# Filling a Greasy Groove with a Charged Rim: A Two-Helix Binder, Swap by Swap

The target is a putative pre-16S rRNA nuclease from Acidimicrobiia, and the site in question is a chemical patchwork. Its helices offer a greasy strip that includes Val102, Ala103, Ala106, Leu107, Ile120, Met124 and Val128. Around that strip sit charged residues: Asp109 and Asp135 on the acidic side, and Arg114, Lys116, Arg117 and Arg138 on the basic side. A binder has to bury oily side chains in the middle while matching charges at the edge.

The binder is a 64-residue miniprotein whose two helices both face this site. All structures and outcomes here are computed, with binding judged from a model's view of the interface; nothing was measured in a lab.

Target sequence: MTDRPGRLLGLDHGTRRIGVAISDSSQMIASPYAVLAADSVFEGIEAILHEEEIVGFVVGLPVSLSGDEGEPARAARRFAQELAERTGRPVELADERFTTKVAEAALIDAGMRREKRRDIRDKMAATVMLQTHLDSIR

Starting design: DREEELEREIYELWKAFGEAVDELFDKFDALGGGEENEEELERRLNRLMNRFMKRLRRVLRAFQ

Computed backbone of the complex, before any changes:
């Protein structure tokens, strides 16, 4: 491959916390990166943009299994729109129907109830979302 | 049907991952804190996350 499109940042938007994943510069592999507080998310994103060469974003879209969009999906769309406006970079929405809800149920059943383990959950959900997106565009 | 099989396999992968992470945290909680323990915990967590991603990608590829 002769093109190097640059790194993508994957964001799994939540009400209190945003899981963050990052791709390599060839957009082949996603890795866990960070967790940002929702009430200061754009400050966190700006800090990342100063440290990493991010060419675009992928925001998870939590729709129901029927494809209907509730408030979480509308919030994710508003966040994606504001993110594009603030950063001037492309933002794609990625379907999370099967990864986010299934993961939450399974992790509850696995006993990941302790709060200090939540960063791992949040980062991993973002990584799965971003990796699934990267695999779909190749 | 095929969607139900995919959901079941993804659920089992996440559950196995969650159990492994929880066990790892419990093990390191028993050892107490310290920079050495925190670095080792992080290394093992990274290995668990990488293994999980490898398995998940294999499952998703099988459904394509």
């Amino acid at each position: 491959m002769t093109d190097r499109p640059g790194r993508l940042l994957g964001l799994d938007h939540g009400t209190r916390r945003i899981g963050v994943a990052i791709s390599d510069s060839s957009q082949m592999i996603a890795s866990p990166y960070a967790v940002l507080a929702a009430d200061s998310v754009f400050e966190g994103i700006e800090a990342i943009l100063h440290e990493e060469e991010i060419v675009g974003f992928v925001v998870g879209l939590p729709v129901s299994l029927s494809g209907d969009e509730g408030e979480p999906a509308r919030a994710a769309r508003r966040f994606a729109q504001e993110l594009a406006e603030r950063t001037g970079r492309p933002v794609e929405l990625a379907d999370e129907r099967f990864t986010t809800k299934v993961a939450e149920a399974a992790l509850i059943d696995a006993g990941m109830r302790r709060e200090k383990r939540r960063d791992i959950r949040d980062k991993m959900a973002a990584t799965v979302m971003l990796q699934t997106h990267l695999d779909s565009i190749r | 049907d095929r969607e139900e099989e995919l959901e079941r396999e993804i659920y089992e992968l996440w559950k196995a991952f969650g159990e492994a992470v929880d066990e790892l945290f419990d093990k390191f909680d028993a050892l107490g804190g310290g920079e050495e323990n925190e670095e080792e915990l992080e290394r093992r967590l990274n290995r668990l996350m990488n293994r999980f991603m490898k398995r998940l990608r294999r499952v998703l590829r099988a459904f394509q």

Each variant below was made from the baseline, meaning the best design so far. A swap was carried forward only if its variant was predicted to beat that baseline.

1. For binding to the target, threonine in place of Glu7, phenylalanine in place of Tyr11 and phenylalanine in place of Leu45 were together predicted to be severely harmful. In the baseline, Glu7 and Tyr11 on helix 1 met the target's Phe98 and its Val102 and Ala106, with Tyr11 also hydrogen-bonding to Asp109. Leu45 on helix 2 covered Ile120. The new side chains were not placed reliably, so the blame cannot be divided. One likely cost is that phenylalanine has no hydroxyl with which to keep the bond to Asp109. The baseline stayed as it was.

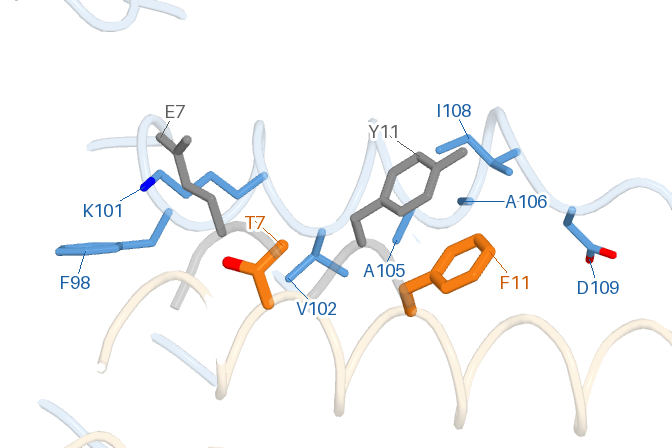
Phenylalanine in place of Tyr11 and threonine in place of Glu7, with old side chains in gray, new ones in orange and target residues, including Phe98, Val102, Ala106 and Asp109, in blue. Each close-up shows one of several predicted models, with close polar atoms joined by dashes; the text follows the consensus of the predictions, so the two can differ.

2. With asparagine in place of Glu3, predicted binding came out about equal to the baseline. Glu3 sits near the start of helix 1, where it only grazed the target's Phe98, and Asn3 had no steady contact at all. Tyr11 also lost its contact with Val102 in the model. Giving up a charge that had no partner on the target probably cost little. The swap was not kept.

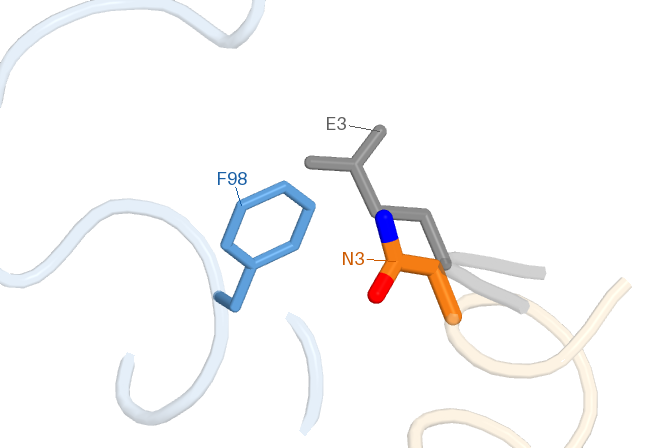
Asparagine in place of Glu3, near the target's Phe98.

3. Should leucine take the place of Arg55, the target was expected to be held about equally tightly. This helix 2 position touched nothing on the target before or after, which probably explains the flat result. Small shifts appeared elsewhere: Tyr11 reached Ala105, Met49 reached Ile120, and Arg57 met Ile29 and was no longer close to the like-charged Arg138. None of this moved the prediction, and the baseline stood.

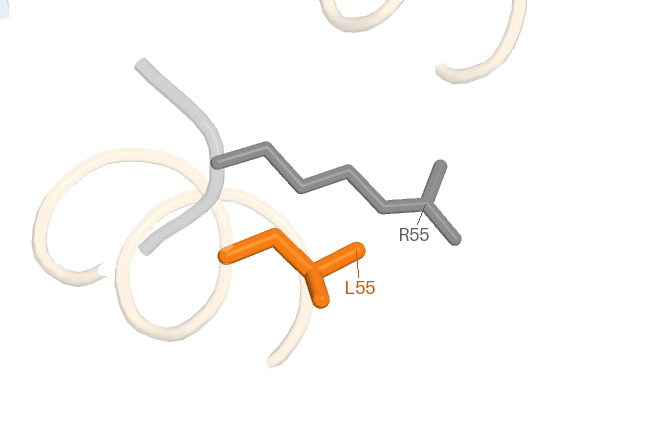
Leucine in place of Arg55, with no target residue close enough to be drawn.

4. Relative to the baseline, glutamate in place of Phe25 made the predicted interaction with the target weaker. Phe25, toward the end of helix 1, lay against the target's Arg117 and Ile120. The new side chain could not be placed with confidence, but this was a lone swap, so the loss belongs to it. A likely reason is that a charged glutamate is a poor neighbor for oily Ile120, even with basic residues nearby. Phe25 stayed.

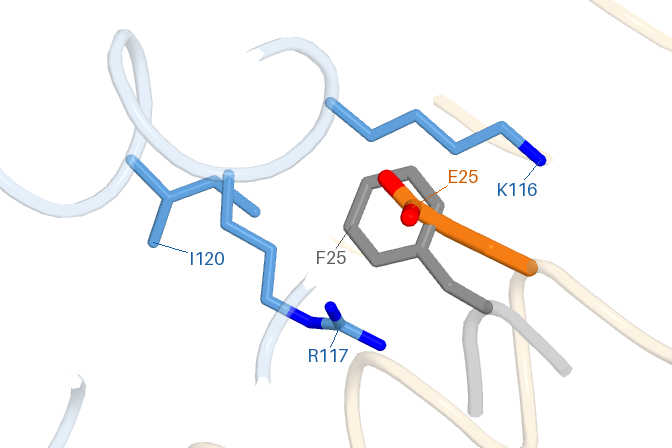
Glutamate in place of Phe25, with the target's Lys116, Arg117 and Ile120.

5. For binding to the target, glutamine in place of Glu3, aspartate in place of Glu7 and phenylalanine in place of Leu45 were together predicted to be harmful. Glu3 had grazed Phe98, Glu7 had lain against it, and Leu45 had covered Ile120. None of the replacements settled into a trustworthy position, so the contacts don't say which swap did the damage. Aspartate keeps glutamate's charge but is shorter, which may have left it less able to reach Phe98. The baseline was unchanged.

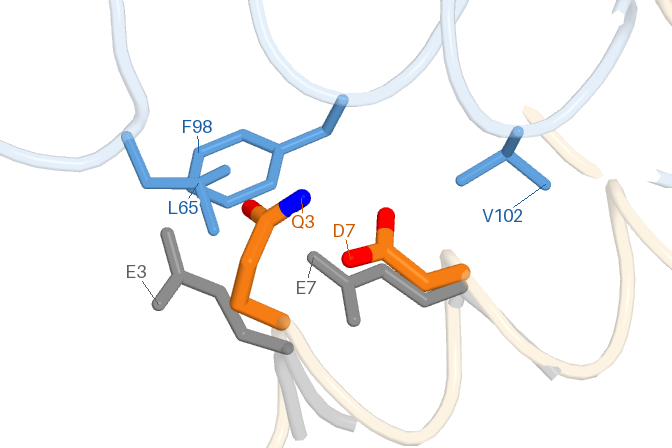
Aspartate in place of Glu7 and glutamine in place of Glu3, with the target's Leu65, Phe98 and Val102.

6. With tryptophan in place of Gly18 and asparagine in place of Met53, predicted binding came out weaker than for the baseline. Gly18, midway along helix 1, sat lightly against the target's Leu107, Ala110 and Met112. Met53 on helix 2 was busier, touching Met124, Thr127, Val128 and Gln131. Neither new side chain was modelled reliably, and the two effects cannot be separated. It may be that tryptophan was simply too large for a spot that glycine had filled. Neither swap was kept.

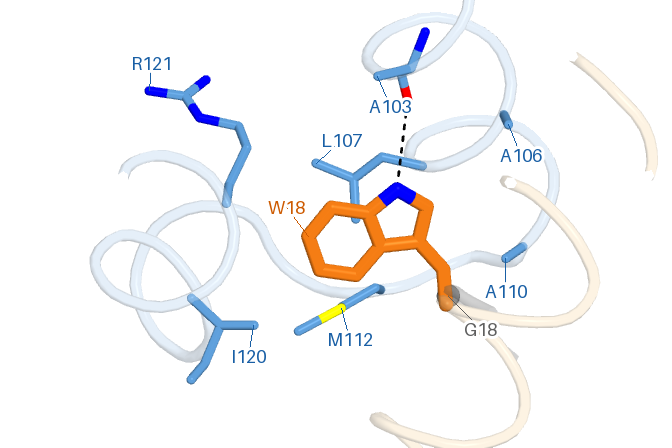
Tryptophan in place of Gly18, with nearby target residues including Leu107, Ala110 and Met112.

7. Should serine take the place of Val21, the target was expected to be held more weakly. Val21 on helix 1 rested against the target's Met112, and Ser21 still did. Elsewhere, Met49 gained Ile120, Met53 lost Val128, and Arg57 was no longer close to Arg138. Since the direct contact survived, its quality may be what suffered: serine is smaller and more polar than valine, a weaker match for methionine. Val21 remained.

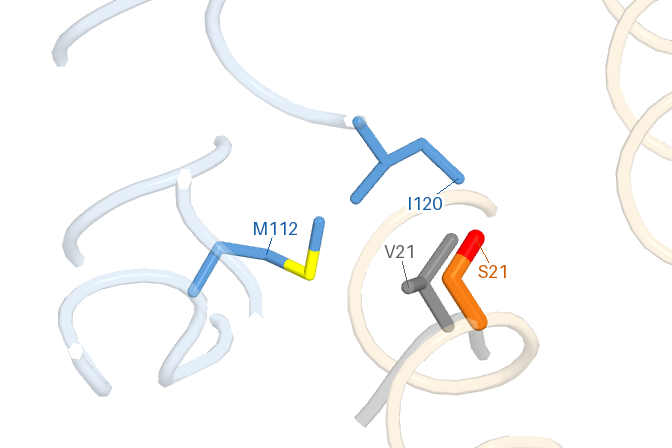
Serine in place of Val21, with the target's Met112 and Ile120.

8. Relative to the baseline, phenylalanine in place of Leu56 made the predicted interaction with the target stronger. Position 56 is on helix 2, facing the target's Val128, and the residue met Val128 both before and after. The listed contact is therefore the same, but phenylalanine is larger and aromatic, so it probably covers more of this greasy surface. Phe56 was carried forward into a new baseline.

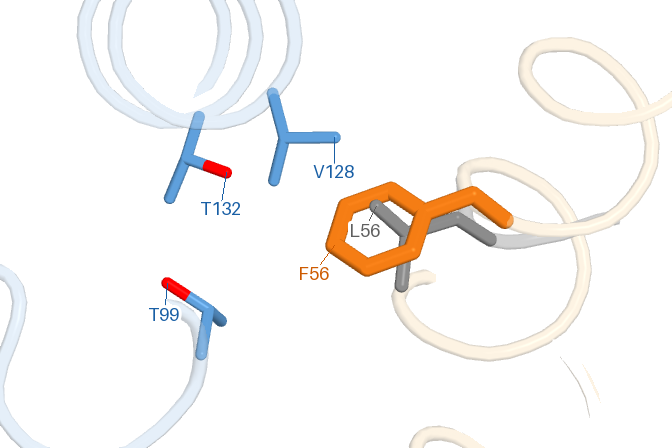
Phenylalanine in place of Leu56, with the target's Thr99, Val128 and Thr132.

9. For binding to the target, glutamine in place of Met49, aspartate in place of Asn50 and arginine in place of Gln64 were together predicted to be beneficial. On helix 2, Gln49 kept Met124 but gave up Pro32, while position 50 touched nothing either way. At the binder's tail, Arg64 came just within reach of Asp135, an opposite charge that may have helped. Meanwhile, Arg57 lost its salt bridge with Asp135 and its uneasy closeness to Arg138, and Phe56 gained Gln131. The gain can't be pinned on one swap. All three were carried forward.

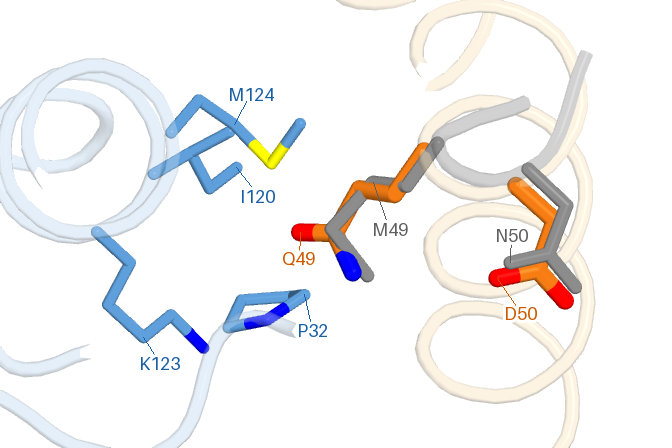
Glutamine in place of Met49 and aspartate in place of Asn50, with the target's Pro32, Ile120, Lys123 and Met124.

10. With glutamine in place of Glu7 and alanine in place of Trp14, predicted binding came out stronger than for the baseline. Both sit on helix 1. Gln7 kept the target's Val102 but lost Phe98. Ala14 kept Ala103 and Leu107 but gave up Met124, Ala125 and Val128. In exchange, Ile10 picked up Thr99 and Ala103, and Tyr11 picked up Val102. Perhaps removing the bulky tryptophan let its neighbors sit closer, though the share owed to Gln7 is unknown. Both swaps joined the baseline.

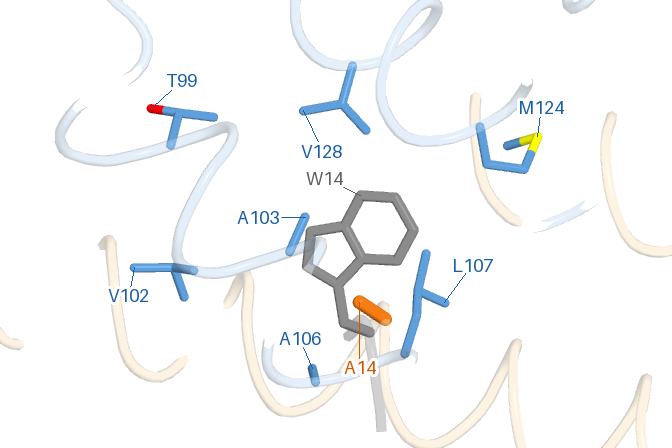
Alanine in place of Trp14, with target residues including Ala103, Leu107, Met124 and Val128.

11. Should asparagine replace Phe25, lysine replace Leu45 and phenylalanine replace Arg61, the target was expected to be held far more weakly. Phe25 had covered Arg117 and Ile120, Leu45 had covered Ile120, and Arg61 had grazed Asp135. All three replacements ended without a steady target contact. Asp22 and Asp26 also lost bonds to Arg117, and Leu60 lost Gln131. The likeliest reason is that two oily residues over Ile120 gave way to polar ones, though no single swap can be singled out. None was kept.

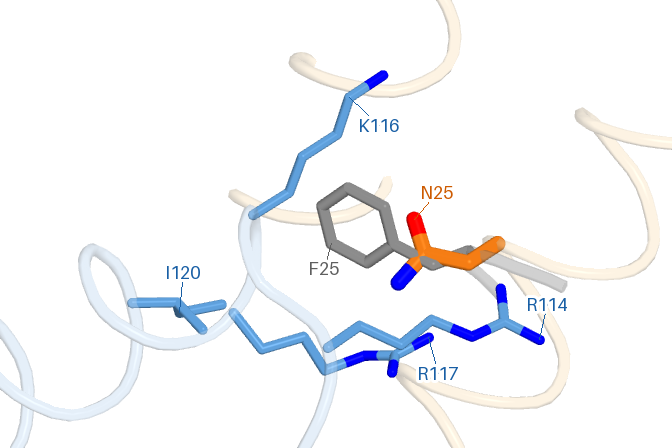
Asparagine in place of Phe25, with the target's Arg114, Lys116, Arg117 and Ile120.

12. Relative to the baseline, aspartate in place of Glu19 and glutamine in place of Asn46 left the predicted interaction with the target neither stronger nor weaker. Glu19 on helix 1 lay against Ala110, and the shorter Asp19 only brushed it. Position 46 touched nothing in either form. Lys15 moved onto Ala110 and Tyr11 gained contact with Asp109, which may have made up for the lost reach. The baseline stayed.

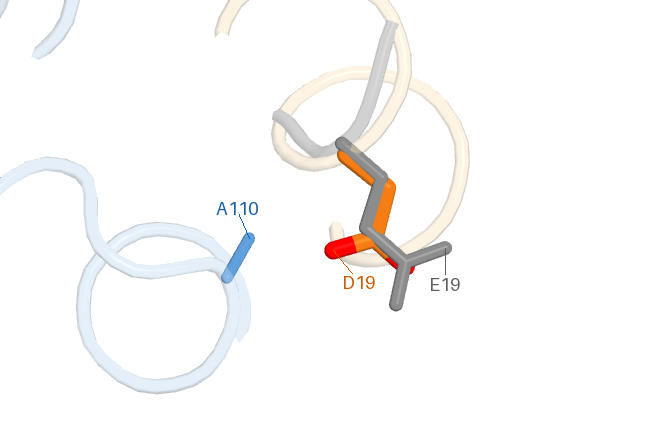
Aspartate in place of Glu19, beside the target's Ala110.

13. For binding to the target, serine in place of Gly34 was predicted to be inconsequential. Gly34 lies in the loop between the helices, away from the target, and Ser34 found no contact either. Lys15 gained Ala110 while Asp22 lost its salt bridge with Arg114, yet the prediction held level. A small change so far from the interface probably had little to act on. Gly34 was retained.

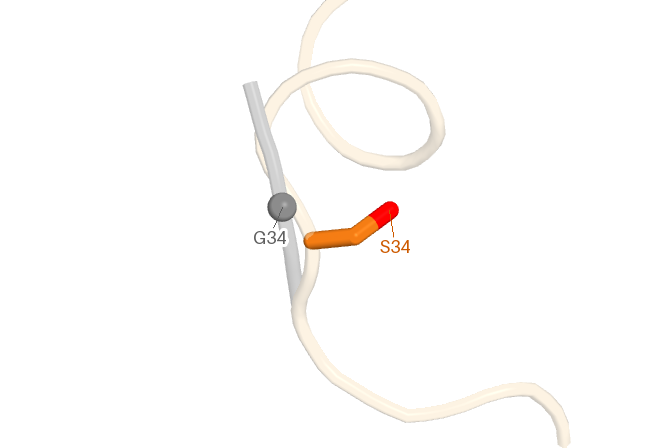
Serine in place of Gly34, with no target residue close enough to be drawn.

14. With asparagine in place of Asp22, predicted binding came out about equal to the baseline. Asp22 on helix 1 formed salt bridges with the target's Arg114 and Arg117, plus a hydrogen bond from its own backbone to Arg117. Asn22 lost the charge, but its side chain hydrogen-bonded to Arg117 and to the backbone of Ala110. Those new polar bonds may have paid for the lost salt bridges. Asp22 was kept all the same.

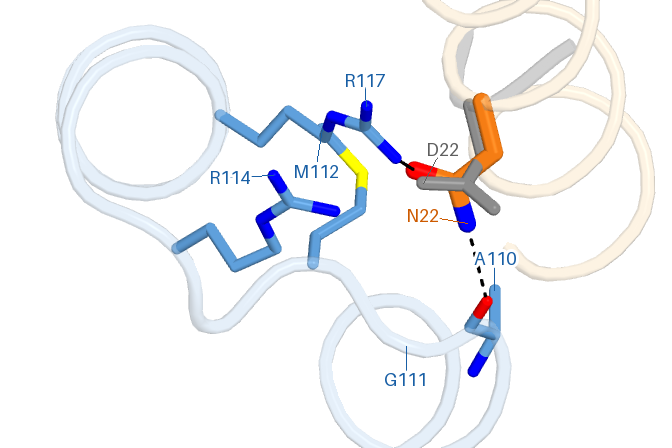
Asparagine in place of Asp22, with target residues including Ala110, Arg114 and Arg117.

15. Should alanine replace Leu13 and proline replace Gly33, the target was expected to be held about equally tightly. Leu13 is on helix 1 and Gly33 in the loop, and neither position met the target before or after. With no contact gained or lost, a level result is unsurprising. The baseline did not change.

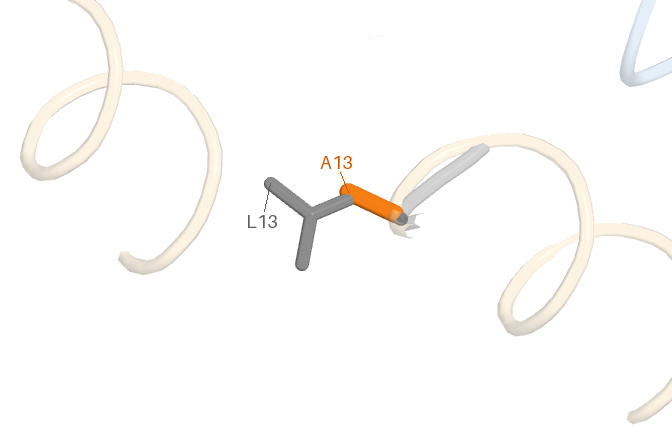
Alanine in place of Leu13, with no target residue close enough to be drawn.

16. Relative to the baseline, glutamine in place of Arg61 made the predicted interaction with the target neither stronger nor weaker. Arg61, near the end of helix 2, had only skimmed Asp135, and Gln61 lost even that. Tyr11 gained contact with Asp109 and Asp22 lost its salt bridge with Arg114. So slight a touch was probably contributing little, opposite charges notwithstanding. Arg61 stayed.

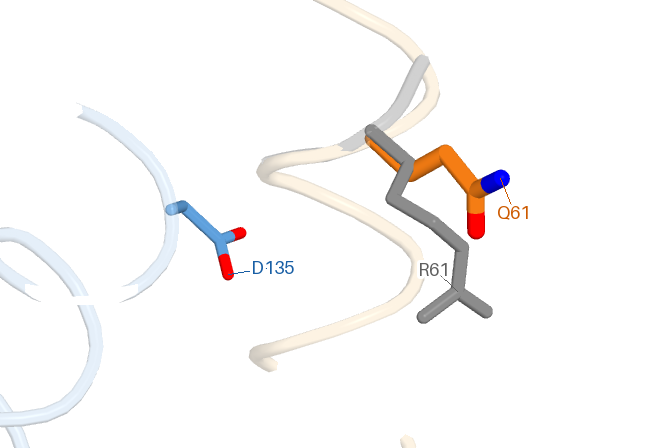
Glutamine in place of Arg61, near the target's Asp135.

17. For binding to the target, aspartate in place of Gly18 and glutamine in place of Leu60 were together predicted to be severely harmful. Asp18 looked productive on paper, touching Ala106 and forming salt bridges with Arg117 and Arg121. Gln60 traded Leu60's contacts with Gln131 and Asp135 for a hydrogen bond to Thr132. But Ile10 lost Thr99 and Ala103, and Tyr11 exchanged Ala106 for Ala105. The new charge may have been bought at the expense of greasy contact along helix 1. Neither swap was adopted.

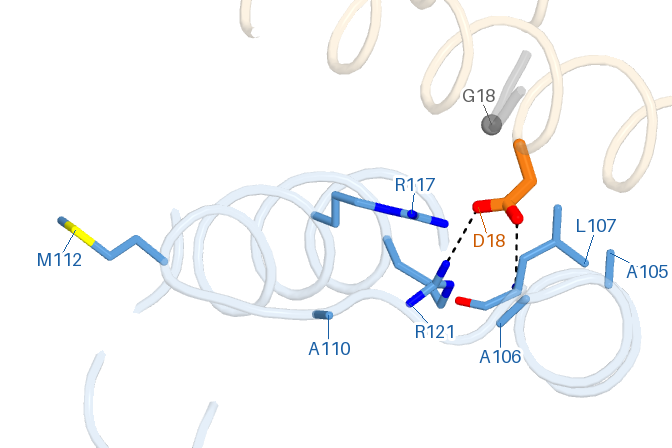
Aspartate in place of Gly18, with target residues including Ala106, Arg117 and Arg121.

18. With lysine in place of Tyr11, tyrosine in place of Glu19 and glutamate in place of Phe25, predicted binding came out far weaker than for the baseline. Lys11 still touched Val102 and Ala106 but lost the hydrogen bond to Asp109, and Tyr19 only skimmed Ala110. Glu25 formed a salt bridge with Arg117 but no longer covered Ile120. Asp22 and Asp26 both lost their bonds to Arg117, so the new acid may merely have displaced existing partners. The three effects remain tangled, and the baseline stood.

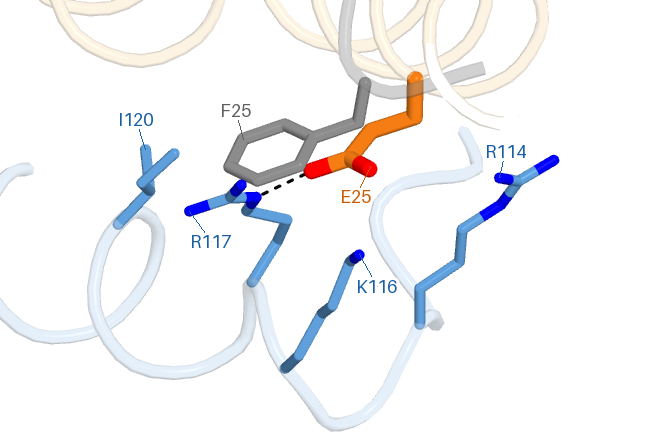
Glutamate in place of Phe25, with the target's Arg114, Lys116, Arg117 and Ile120.

19. Should serine replace Ala20, arginine replace Glu23 and isoleucine replace Val59, the target was expected to be held about equally tightly. None of these positions, two on helix 1 and one on helix 2, had a steady target contact in either form. That probably accounts for the level result, even with a charge reversed at position 23. The swaps were not kept.

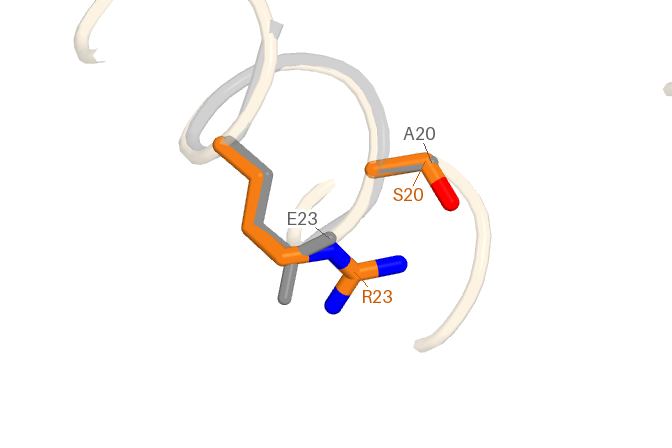
Serine in place of Ala20 and arginine in place of Glu23, with no target residue close enough to be drawn.

The best design overall was therefore the variant from the tenth paragraph, which combined Gln7, Ala14, Gln49, Asp50, Phe56 and Arg64. It was predicted to bind far better than the starting design, and its modelled interface was confident.

Final design: DREEELQREIYELAKAFGEAVDELFDKFDALGGGEENEEELERRLNRLQDRFMKRFRRVLRAFR

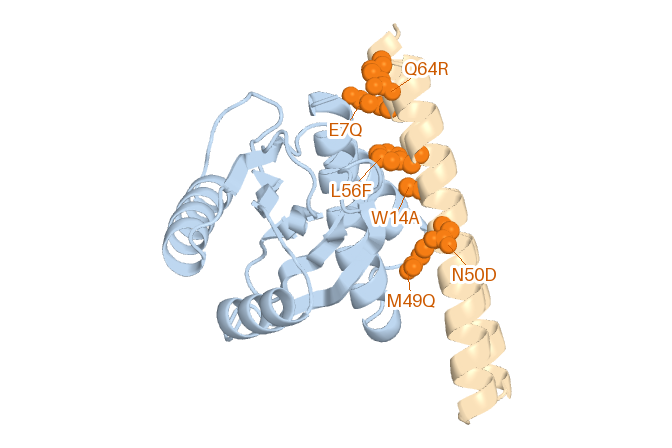
The whole final complex, with the target in pale blue, the binder in pale orange and the side chains that differ from the start as orange spheres.

What does this target want from a binder? The predictions favor an oily core on both helices. On helix 1, Ile10, Phe17, Val21 and Phe25 cover the greasy strip, and on helix 2, Leu45, Phe52, Met53, Phe56 and Leu60 do similar work. The firmest evidence comes from swaps tested alone: phenylalanine was favored over leucine at position 56, while serine at 21 and glutamate at 25 were disfavored. Leu45, Met53 and Leu60 were replaced only in losing combinations, so their importance is suspected rather than isolated; Ile10, Phe17 and Phe52 were never changed.

Bigger is not always better. Alanine at 14 was favored alongside Gln7, and glycine at 18 seems worth keeping, since tryptophan and aspartate there each appeared in losing pairs. Tyr11 suits its spot by joining greasy contact to a hydrogen bond with the target's Asp109, though it too was changed only in company.

At the rim, acids at 22 and 26 suit Arg117, and asparagine also served at 22. Arg64 offers a partner for Asp135, with its benefit unproven. The thing to avoid is spending a core position on a new charge: Glu25 and Asp18 both gained salt bridges in variants predicted to be far weaker. Positions without steady target contact, such as 13, 20, 23, 33, 34, 55 and 59, tolerated the changes tried and are freer for other design needs.